# Designing a minibinder against a TetR/AcrR family regulator

The target is a TetR/AcrR family transcriptional regulator from Alphaproteobacteria.

Target sequence: MADKQESKRENLKKRLVESARNLIEQQGLANLRARDIAKQAGCALGGLYTVFNDIDALILAVNSHTLHEMEKVLLRESQIAEDMDSHVFRRLSLAYLHFAQQNHNLWSALFEHQLPNNAPAPEWHQNEQSSLIRFIAAPLATAMPDASQEDITARARTLFAAIHGVVSLSLENRFIGLPEDKLEQEVGNLADMLAASHALPPHHHPQDRA

Starting binder sequence: SELEELLEEVVDEYSSGKIKYNDEELTEEELWEIFKNIAKSYGSIDEVIEFLKKRLKSEEDPELKRDIEEILRKHS

The two are predicted to dock like this:
């Protein structure tokens, strides 16, 4: 009896998350409405609130799924690292760009979502975000063998922020963002410059070190 | 307000038996929990209380009136 009721609640949660994900993908986070999510999931509006404490918990579940999909893409690129044609940071940076382009509204929601009173995300969600930084931190640790783990993490977050800044300004049509036909080239160029500054192998056999 | 619109819809769903919890209709205390959850994103508990006071004045269904009165007695 309890197992059937838990299964029905878990099915409702999954339908609600899928509905919210579809609506964000189609219309963006700013247009997400609880009434629309419930309608698409085939449940009463009150039914949504029997399984989620608030709409923010539902958005966090969608964003968690988006982060896991992004992690799959980044992991695939990191496992190609034995390929000598390009260094891992360039591949990670371009994969990030392509993910954001292909999933623009879902990707944007990761950064648009703010909890009430600017509360920080729950620790479990922060951990998901932090796991993505390890794709950058691992090659940095190899290139910086004398640096502390704290310094490696700070540098990895800085490298991510640099790439994210170019991608975000450009894809969100910010006033000084790059046009679409230049974006891939300039993300690749920036990744190459940053890799060279940290003695990572260059993608096109330049021998420079900053 | 958007809070009032959501609360009105949930009250109507409650009174018509559309919301199920464990395959049973909601109790008035479970309805209160839903209102609190809505208020987290769209307003405040005080606004929910004011909504319920206004709805009570216009509500004609004796069972729904009793449920609203019980919520207000316990939580306002």
């Amino acid at each position: 009896m309890a197992d059937k009721q838990e299964s029905k609640r878990e099915n409702l949660k999954k339908r609600l998350v899928e509905s919210a994900r579809n609506l964000i993908e189609q219309q963006g986070l700013a247009n997400l409405r609880a009434r629309d999510i419930a309608k698409q999931a085939g449940c009463a509006l009150g039914g949504l609130y029997t399984v989620f404490n608030d709409i923010d918990a539902l958005i966090l579940a969608v964003n968690s799924h988006t982060l896991h999909e992004m992690e799959k893409v980044l992991l695939r690129e990191s496992q190609i690292a034995e390929d000598m044609d390009s260094h891992v940071f360039r591949r990670l940076s371009l994969a990030y760009l392509h993910f954001a382009q292909q999933n623009h509204n879902l990707w944007s929601a990761l950064f648009e979502h703010q909890l009430p009173n600017n509360a920080p995300a729950p620790e479990w969600h922060q951990n998901e975000q932090s796991s993505l930084i390890r794709f950058i931190a691992a090659p940095l640790a190899t290139a910086m063998p004398d640096a502390s783990q704290e310094d490696i993490t700070a540098r990895a977050r800085t490298l991510f922020a640099a790439i994210h800044g170019v991608v975000s300004l450009s894809l969100e049509n910010r006033f000084i963002g790059l046009p679409e036909d230049k974006l891939e080239q300039e993300v690749g160029n920036l990744a190459d410059m940053l890799a060279a500054s940290h003695a990572l192998p260059p993608h096109h056999h330049p021998q420079d070190r900053a | 307000s958007e809070l009032e619109e959501l609360l009105e819809e949930v009250v109507d769903e409650y009174s018509s038996g559309k919301i199920k919890y464990n395959d049973e209709e909601l109790t008035e205390e479970e309805l209160w929990e839903i209102f609190k959850n809505i208020a987290k994103s769209y307003g405040s508990i005080d606004e929910v209380i004011e909504f319920l006071k206004k709805r009570l004045k216009s509500e004609e269904d004796p069972e729904l009136k009793r449920d609203i009165e019980e919520i207000l007695r316990k939580h306002s």

All structures and binding outcomes described here are computed predictions rather than measurements.

## The binder's tail and loop

What happens when S76G removes the side chain of the binder's C-terminal residue? Computed binding stays about level. Neither Ser76 nor the glycine keeps up any contact with the target, so the interface has little to gain or lose. The starting design remains the reference, the best design so far, on which each new one is built and against which it is judged.

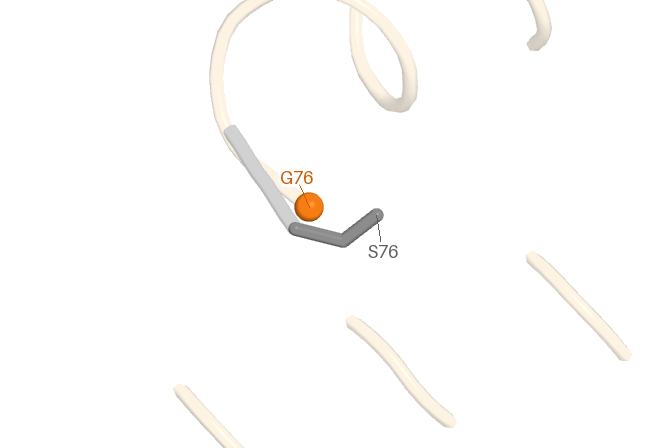
S76G, with no target residue near enough to draw; close-ups show the old side chain in gray, the new one in orange and target residues in blue. The close-ups each come from a single predicted structure, whose polar contacts are dashed; the text counts only contacts that most of the models share.

How does the loop respond to N22V, which trades a polar amide for a branched hydrocarbon? Computed binding goes down. Binder Asn22 rests against the target's Gln5. Valine touches both Gln5 and Lys8, while its neighbour in the binder, Asp23, loses its close packing with Lys8. A nonpolar group may be a poor match for these polar surroundings, and Asn22 stays.

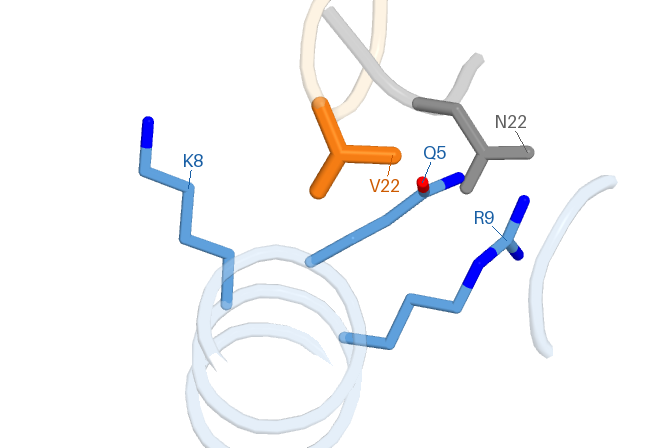
N22V beside the target's Gln5, Lys8 and Arg9.

## The helices facing the target's Arg35, Leu45 and Tyr49

What does an aromatic ring do in the binder's first helix, through E5F? It sends computed binding down. Glu5 only grazes the target's Arg35, and phenylalanine does the same, so the contacts do not explain the drop. Possibly a large hydrophobic ring is unwelcome where it finds so little to cover.

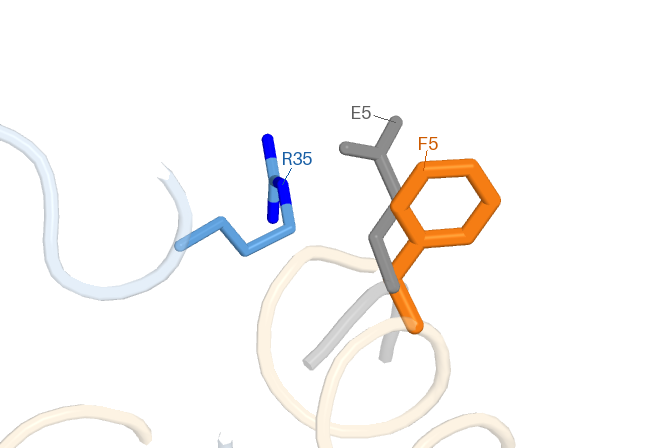
E5F near the target's Arg35.

And a larger ring in the second helix, with I38W? Computed binding goes down sharply. Binder Ile38 lies against the target's Tyr49, but with tryptophan the binder can no longer be placed reliably on the target. The likely reading is that a space suited to isoleucine cannot hold an indole.

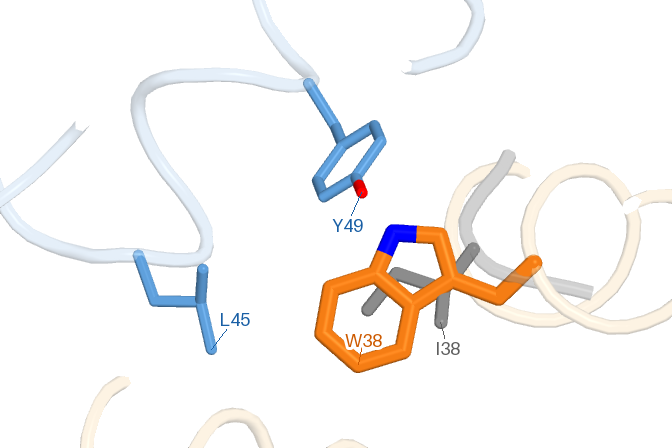
I38W with the target's Leu45 and Tyr49.

What follows when L6D puts a charge in place of a hydrophobic contact? Computed binding goes up. Binder Leu6 leans on the target's Leu45; aspartate keeps that contact and adds a salt bridge to the target's Arg35. Elsewhere, binder Glu2 pairs with the target's Arg33 and binder Ser41 hydrogen-bonds to the backbone of the target's Ile55, although binder Asp23 loses its packing with Lys8.

Position 6 borders both a leucine and an arginine of the target, and an acid seems to serve that boundary better than a purely nonpolar side chain. This design becomes the reference.

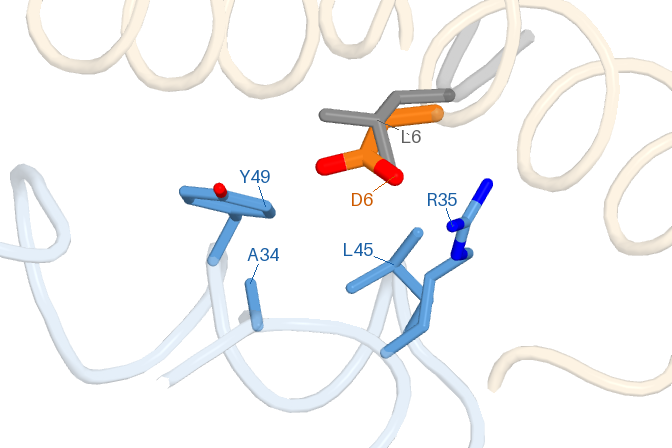
L6D among the target's Ala34, Arg35, Leu45 and Tyr49.

How does the binder fare with E13V and I34Q together? Computed binding goes down a long way, and no dependable model of the complex emerges. In the reference, binder Glu13 sits against the target's Ala44 and Leu45 and hydrogen-bonds to the backbone of Leu45 and Gly46. Binder Ile34 covers the target's Gly46, Tyr49 and Thr50.

Valine's side chain cannot make those hydrogen bonds, and glutamine brings a polar group into a packed patch. Either could be damaging, and this design cannot separate them.

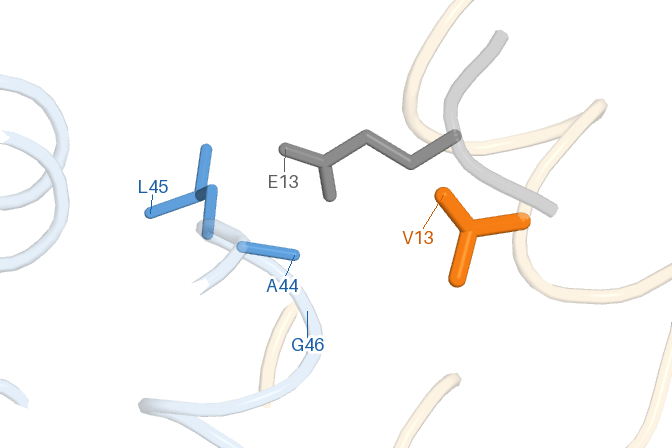
E13V, with the variant laid onto the reference's pose, beside the target's Ala44, Leu45 and Gly46.

What is the effect of neutralizing a first-helix acid with E9Q? There is no clear change in computed binding. Binder Glu9 touches the target's Leu45, and the similarly shaped glutamine touches both Leu45 and Arg35. The charge here appears dispensable, but removing it brings no gain, so Glu9 stays.

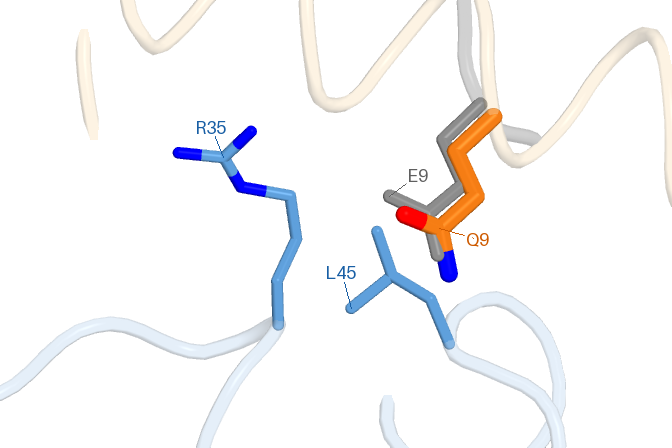
E9Q beside the target's Arg35 and Leu45.

What if E5A cuts a side chain back to a methyl group? Computed binding holds steady. In the current reference, binder Glu5 forms a salt bridge with the target's Arg35, which alanine hardly reaches. Meanwhile binder Glu2 takes up a salt bridge with Arg35, and binder Asp6 gains a hydrogen bond to the target's Tyr49. Neighbouring acids may be covering for the missing one.

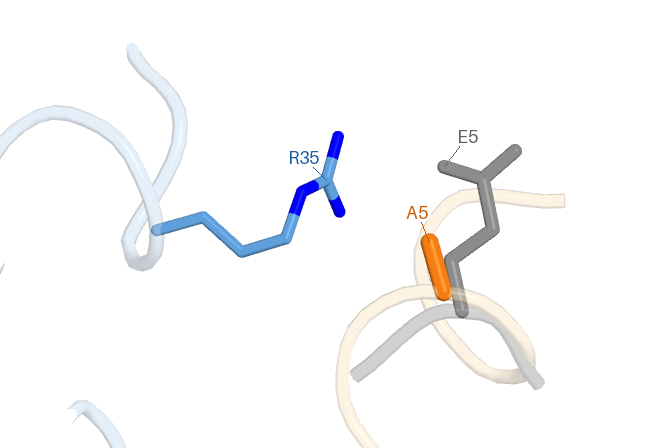
E5A near the target's Arg35.

And E5Q, which keeps the length but drops the charge? Again computed binding is essentially unchanged. Glutamine stays against the target's Arg35, with a hydrogen bond instead of the salt bridge. Since alanine is also tolerated, the earlier drop with phenylalanine more plausibly reflects its bulky ring than the loss of charge. The reference keeps Glu5.

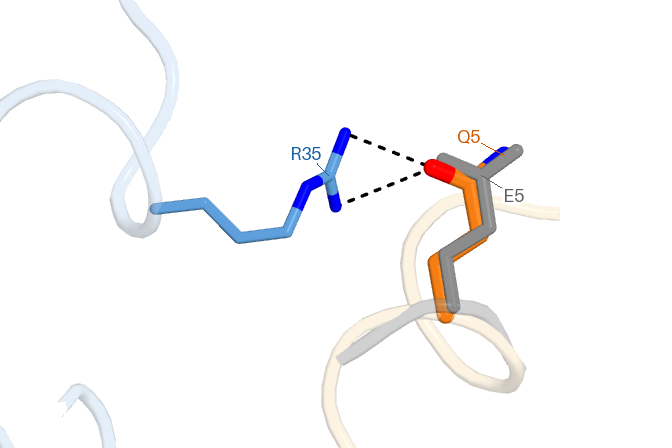
E5Q next to the target's Arg35.

## The second helix and the loop

What comes of exchanging a small hydroxyl side chain for a hydrophobic one in S41I? The result is a steep fall in computed binding. Binder Ser41 nestles against the target's Ile55 and hydrogen-bonds to its backbone; with isoleucine, the binder's position on the target becomes uncertain. The larger side chain cannot form that bond and probably crowds a close approach between the chains.

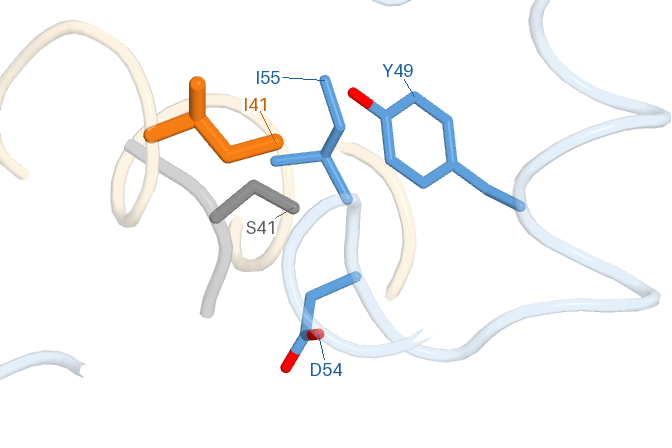
S41I with the target's Tyr49, Asp54 and Ile55.

What about N22V combined with I38F? Computed binding goes far down. Binder Val22 touches the target's Gln5, as asparagine does, and binder Phe38 reaches the target's Leu45 as well as Tyr49. Binder Tyr21 gains a hydrogen bond to the target's Arg9, and binder Lys40 meets the target's Asp54. However, binder Glu5 loses its salt bridge with Arg35, and binder Ile34 leaves the target's Thr50.

New contacts evidently need not mean a better fit. N22V alone is unfavorable in the starting design, and the tryptophan result suggests that a ring at 38 adds strain, but each replacement's share is unknown.

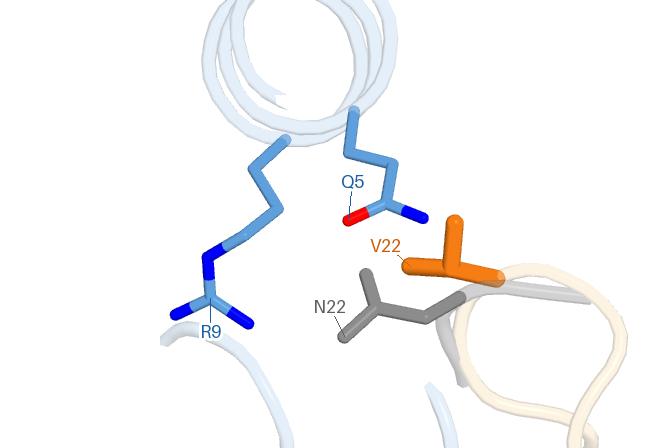
N22V, from the design that also carries I38F, beside the target's Gln5 and Arg9.

How do the adjacent aromatic replacements K40Y and S41F fare? They take computed binding down heavily. Binder Lys40 only brushes the target's Asn53 and Asp54, and tyrosine only brushes Asp54. Binder Phe41 still touches the target's Ile55 but lacks serine's backbone hydrogen bond, and a new hydrogen bond from binder Asp6 to the target's Tyr49 does not compensate. Trouble at position 41 would agree with the isoleucine result, though Tyr40 may contribute too.

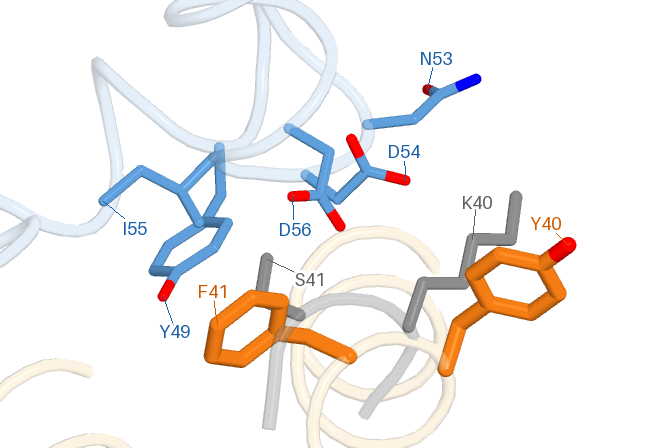
S41F and K40Y with the target's Tyr49, Asn53, Asp54, Ile55 and Asp56.

What happens when two lysines change at once, in K20L and K40R? Computed binding goes up. Binder position 20 makes no lasting target contact as either lysine or leucine. Binder Arg40 turns lysine's glancing contact into a hydrogen bond with the backbone of the target's Asn53, and binder Asn37 gains one with the backbone of the target's Phe52.

Arginine's long side chain, tipped with hydrogen-bond donors, plausibly suits the backbone of this target loop. Yet Leu20 could help by affecting the binder's own fold, so the credit belongs to the pair. Both are carried into the new reference.

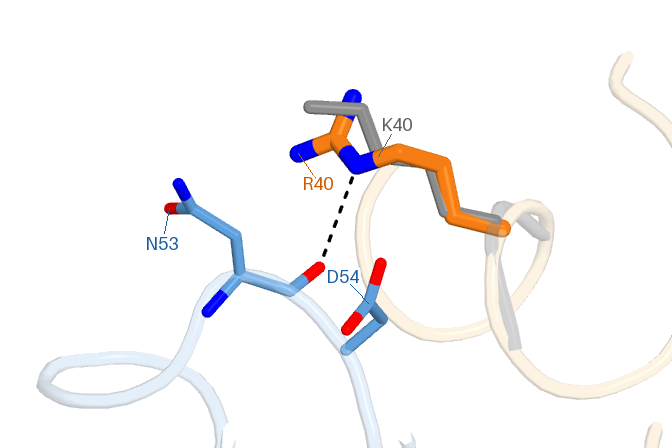
K40R, from the design that also carries K20L, beside the target's Asn53 and Asp54.

## The first helix along the target's Leu45

What does lengthening an acid by one carbon, D6E, achieve? Computed binding hardly moves. Binder Asp6 now lies against the target's Arg35 and Leu45 and hydrogen-bonds to Tyr49. Glutamate preserves all of this and sits closer against Tyr49, while binder Glu2 gains a salt bridge with Arg35. Either acid seems to serve, and Asp6 is retained.

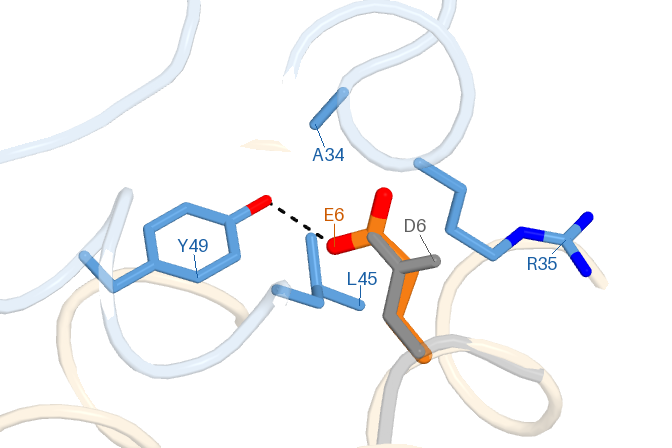
D6E among the target's Ala34, Arg35, Leu45 and Tyr49.

What about enlarging a hydrophobic side chain, with V10L? Down goes computed binding, by a wide margin. Binder Val10 fits against the target's Leu45, whereas leucine loses that contact and merely skims the target's Gly46. Binder Glu5 also slips away from Arg35, which suggests that the extra bulk displaces the helix.

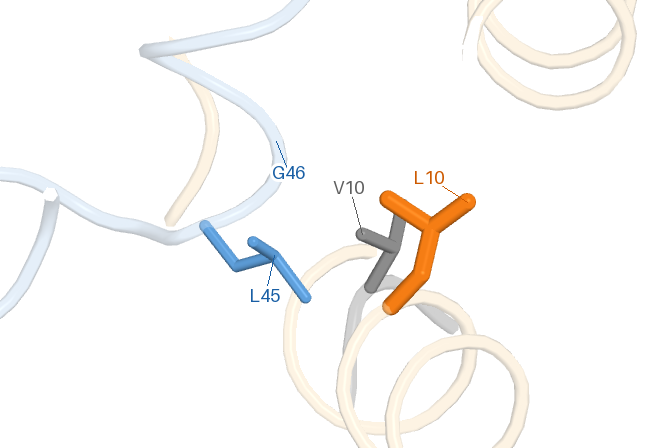
V10L beside the target's Leu45 and Gly46.

And shrinking the same side chain, with V10A? Computed binding goes down here too, though less severely. Alanine makes no sustained contact with the target, so the packing against Leu45 is lost. The two designs suggest a space matched to valine, which leucine overfills and alanine leaves partly empty. Val10 stays.

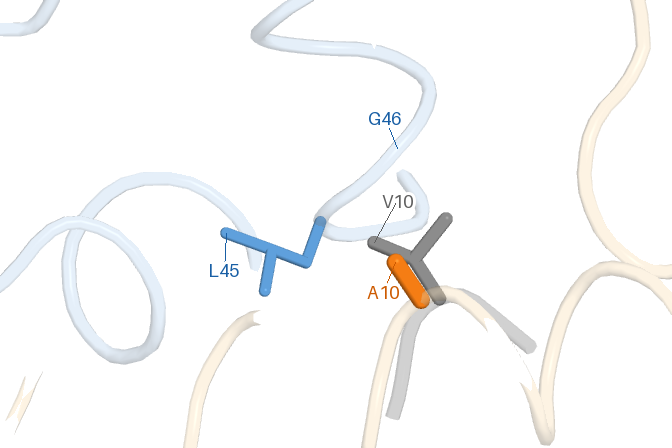
V10A beside the target's Leu45 and Gly46.

## The loop beside the target's Gln5

What does N22V do on its own in the current reference? Computed binding goes down, as it does in the starting design. Valine and asparagine both touch the target's Gln5, and this time nothing shifts elsewhere, so the contacts offer no explanation. The cost may lie in valine's nonpolar character, or in the restrictions its branching places on the loop's backbone.

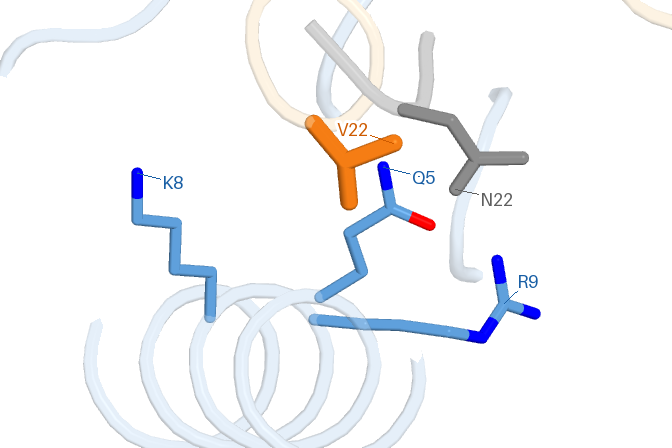
N22V in the current reference, with the target's Gln5, Lys8 and Arg9.

And a long, charged side chain there, with N22K? Computed binding stays much the same. Lysine makes only faint contact with the target's Gln5, so asparagine's closer contact seems to matter little. Lysine is polar and unbranched, which fits either explanation for valine. The reference keeps Asn22.

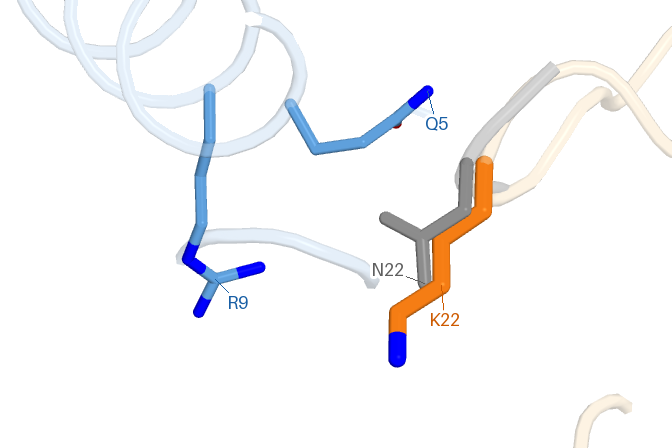
N22K near the target's Gln5 and Arg9.

## What the target wants from a binder

The best design carries L6D, K20L and K40R. Its computed binding is far above that of the starting design, and its interface is predicted with confidence.

Final binder sequence: SELEEDLEEVVDEYSSGKILYNDEELTEEELWEIFKNIARSYGSIDEVIEFLKKRLKSEEDPELKRDIEEILRKHS

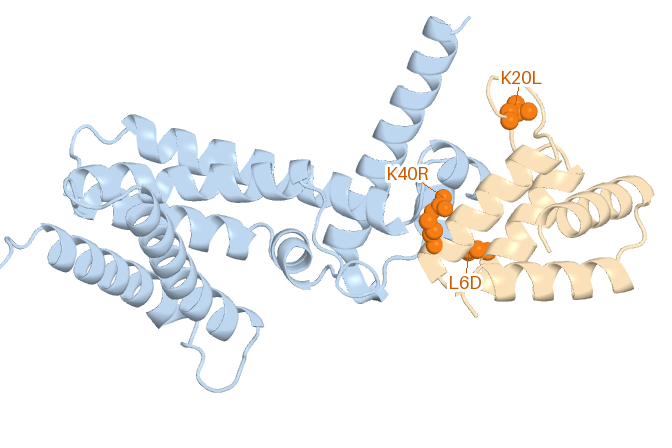
The final complex, with the target in pale blue, the binder in pale orange and the side chains that differ from the start as orange spheres.

Along the binder's first helix, the predictions favor acids facing the target's Arg33 and Arg35, supplied by Glu2, Glu5, Asp6 and Glu9. Aspartate or glutamate suits position 6, while the charge at 5 or 9 can be given up individually. The target's Leu45 calls for valine at binder position 10. Binder Glu13, bonded to the backbone of Leu45 and Gly46, and binder Ile34, over Gly46, Tyr49 and Thr50, are worth keeping, though they are tested only together.

In the second helix, the predictions favor isoleucine at 38 against the target's Tyr49, and a small hydrogen-bonding serine at 41 against its Ile55. Binder Asn37, Arg40 and Tyr42 also bond to the target's backbone, with Arg40 supported only in company with Leu20 and the other two untested. In the loop, position 22 accepts polar asparagine or lysine.

The predictions argue against aromatic rings at binder positions 5 and 38, bulky hydrophobic groups at 41, valine at 22, and either enlarging or shrinking Val10.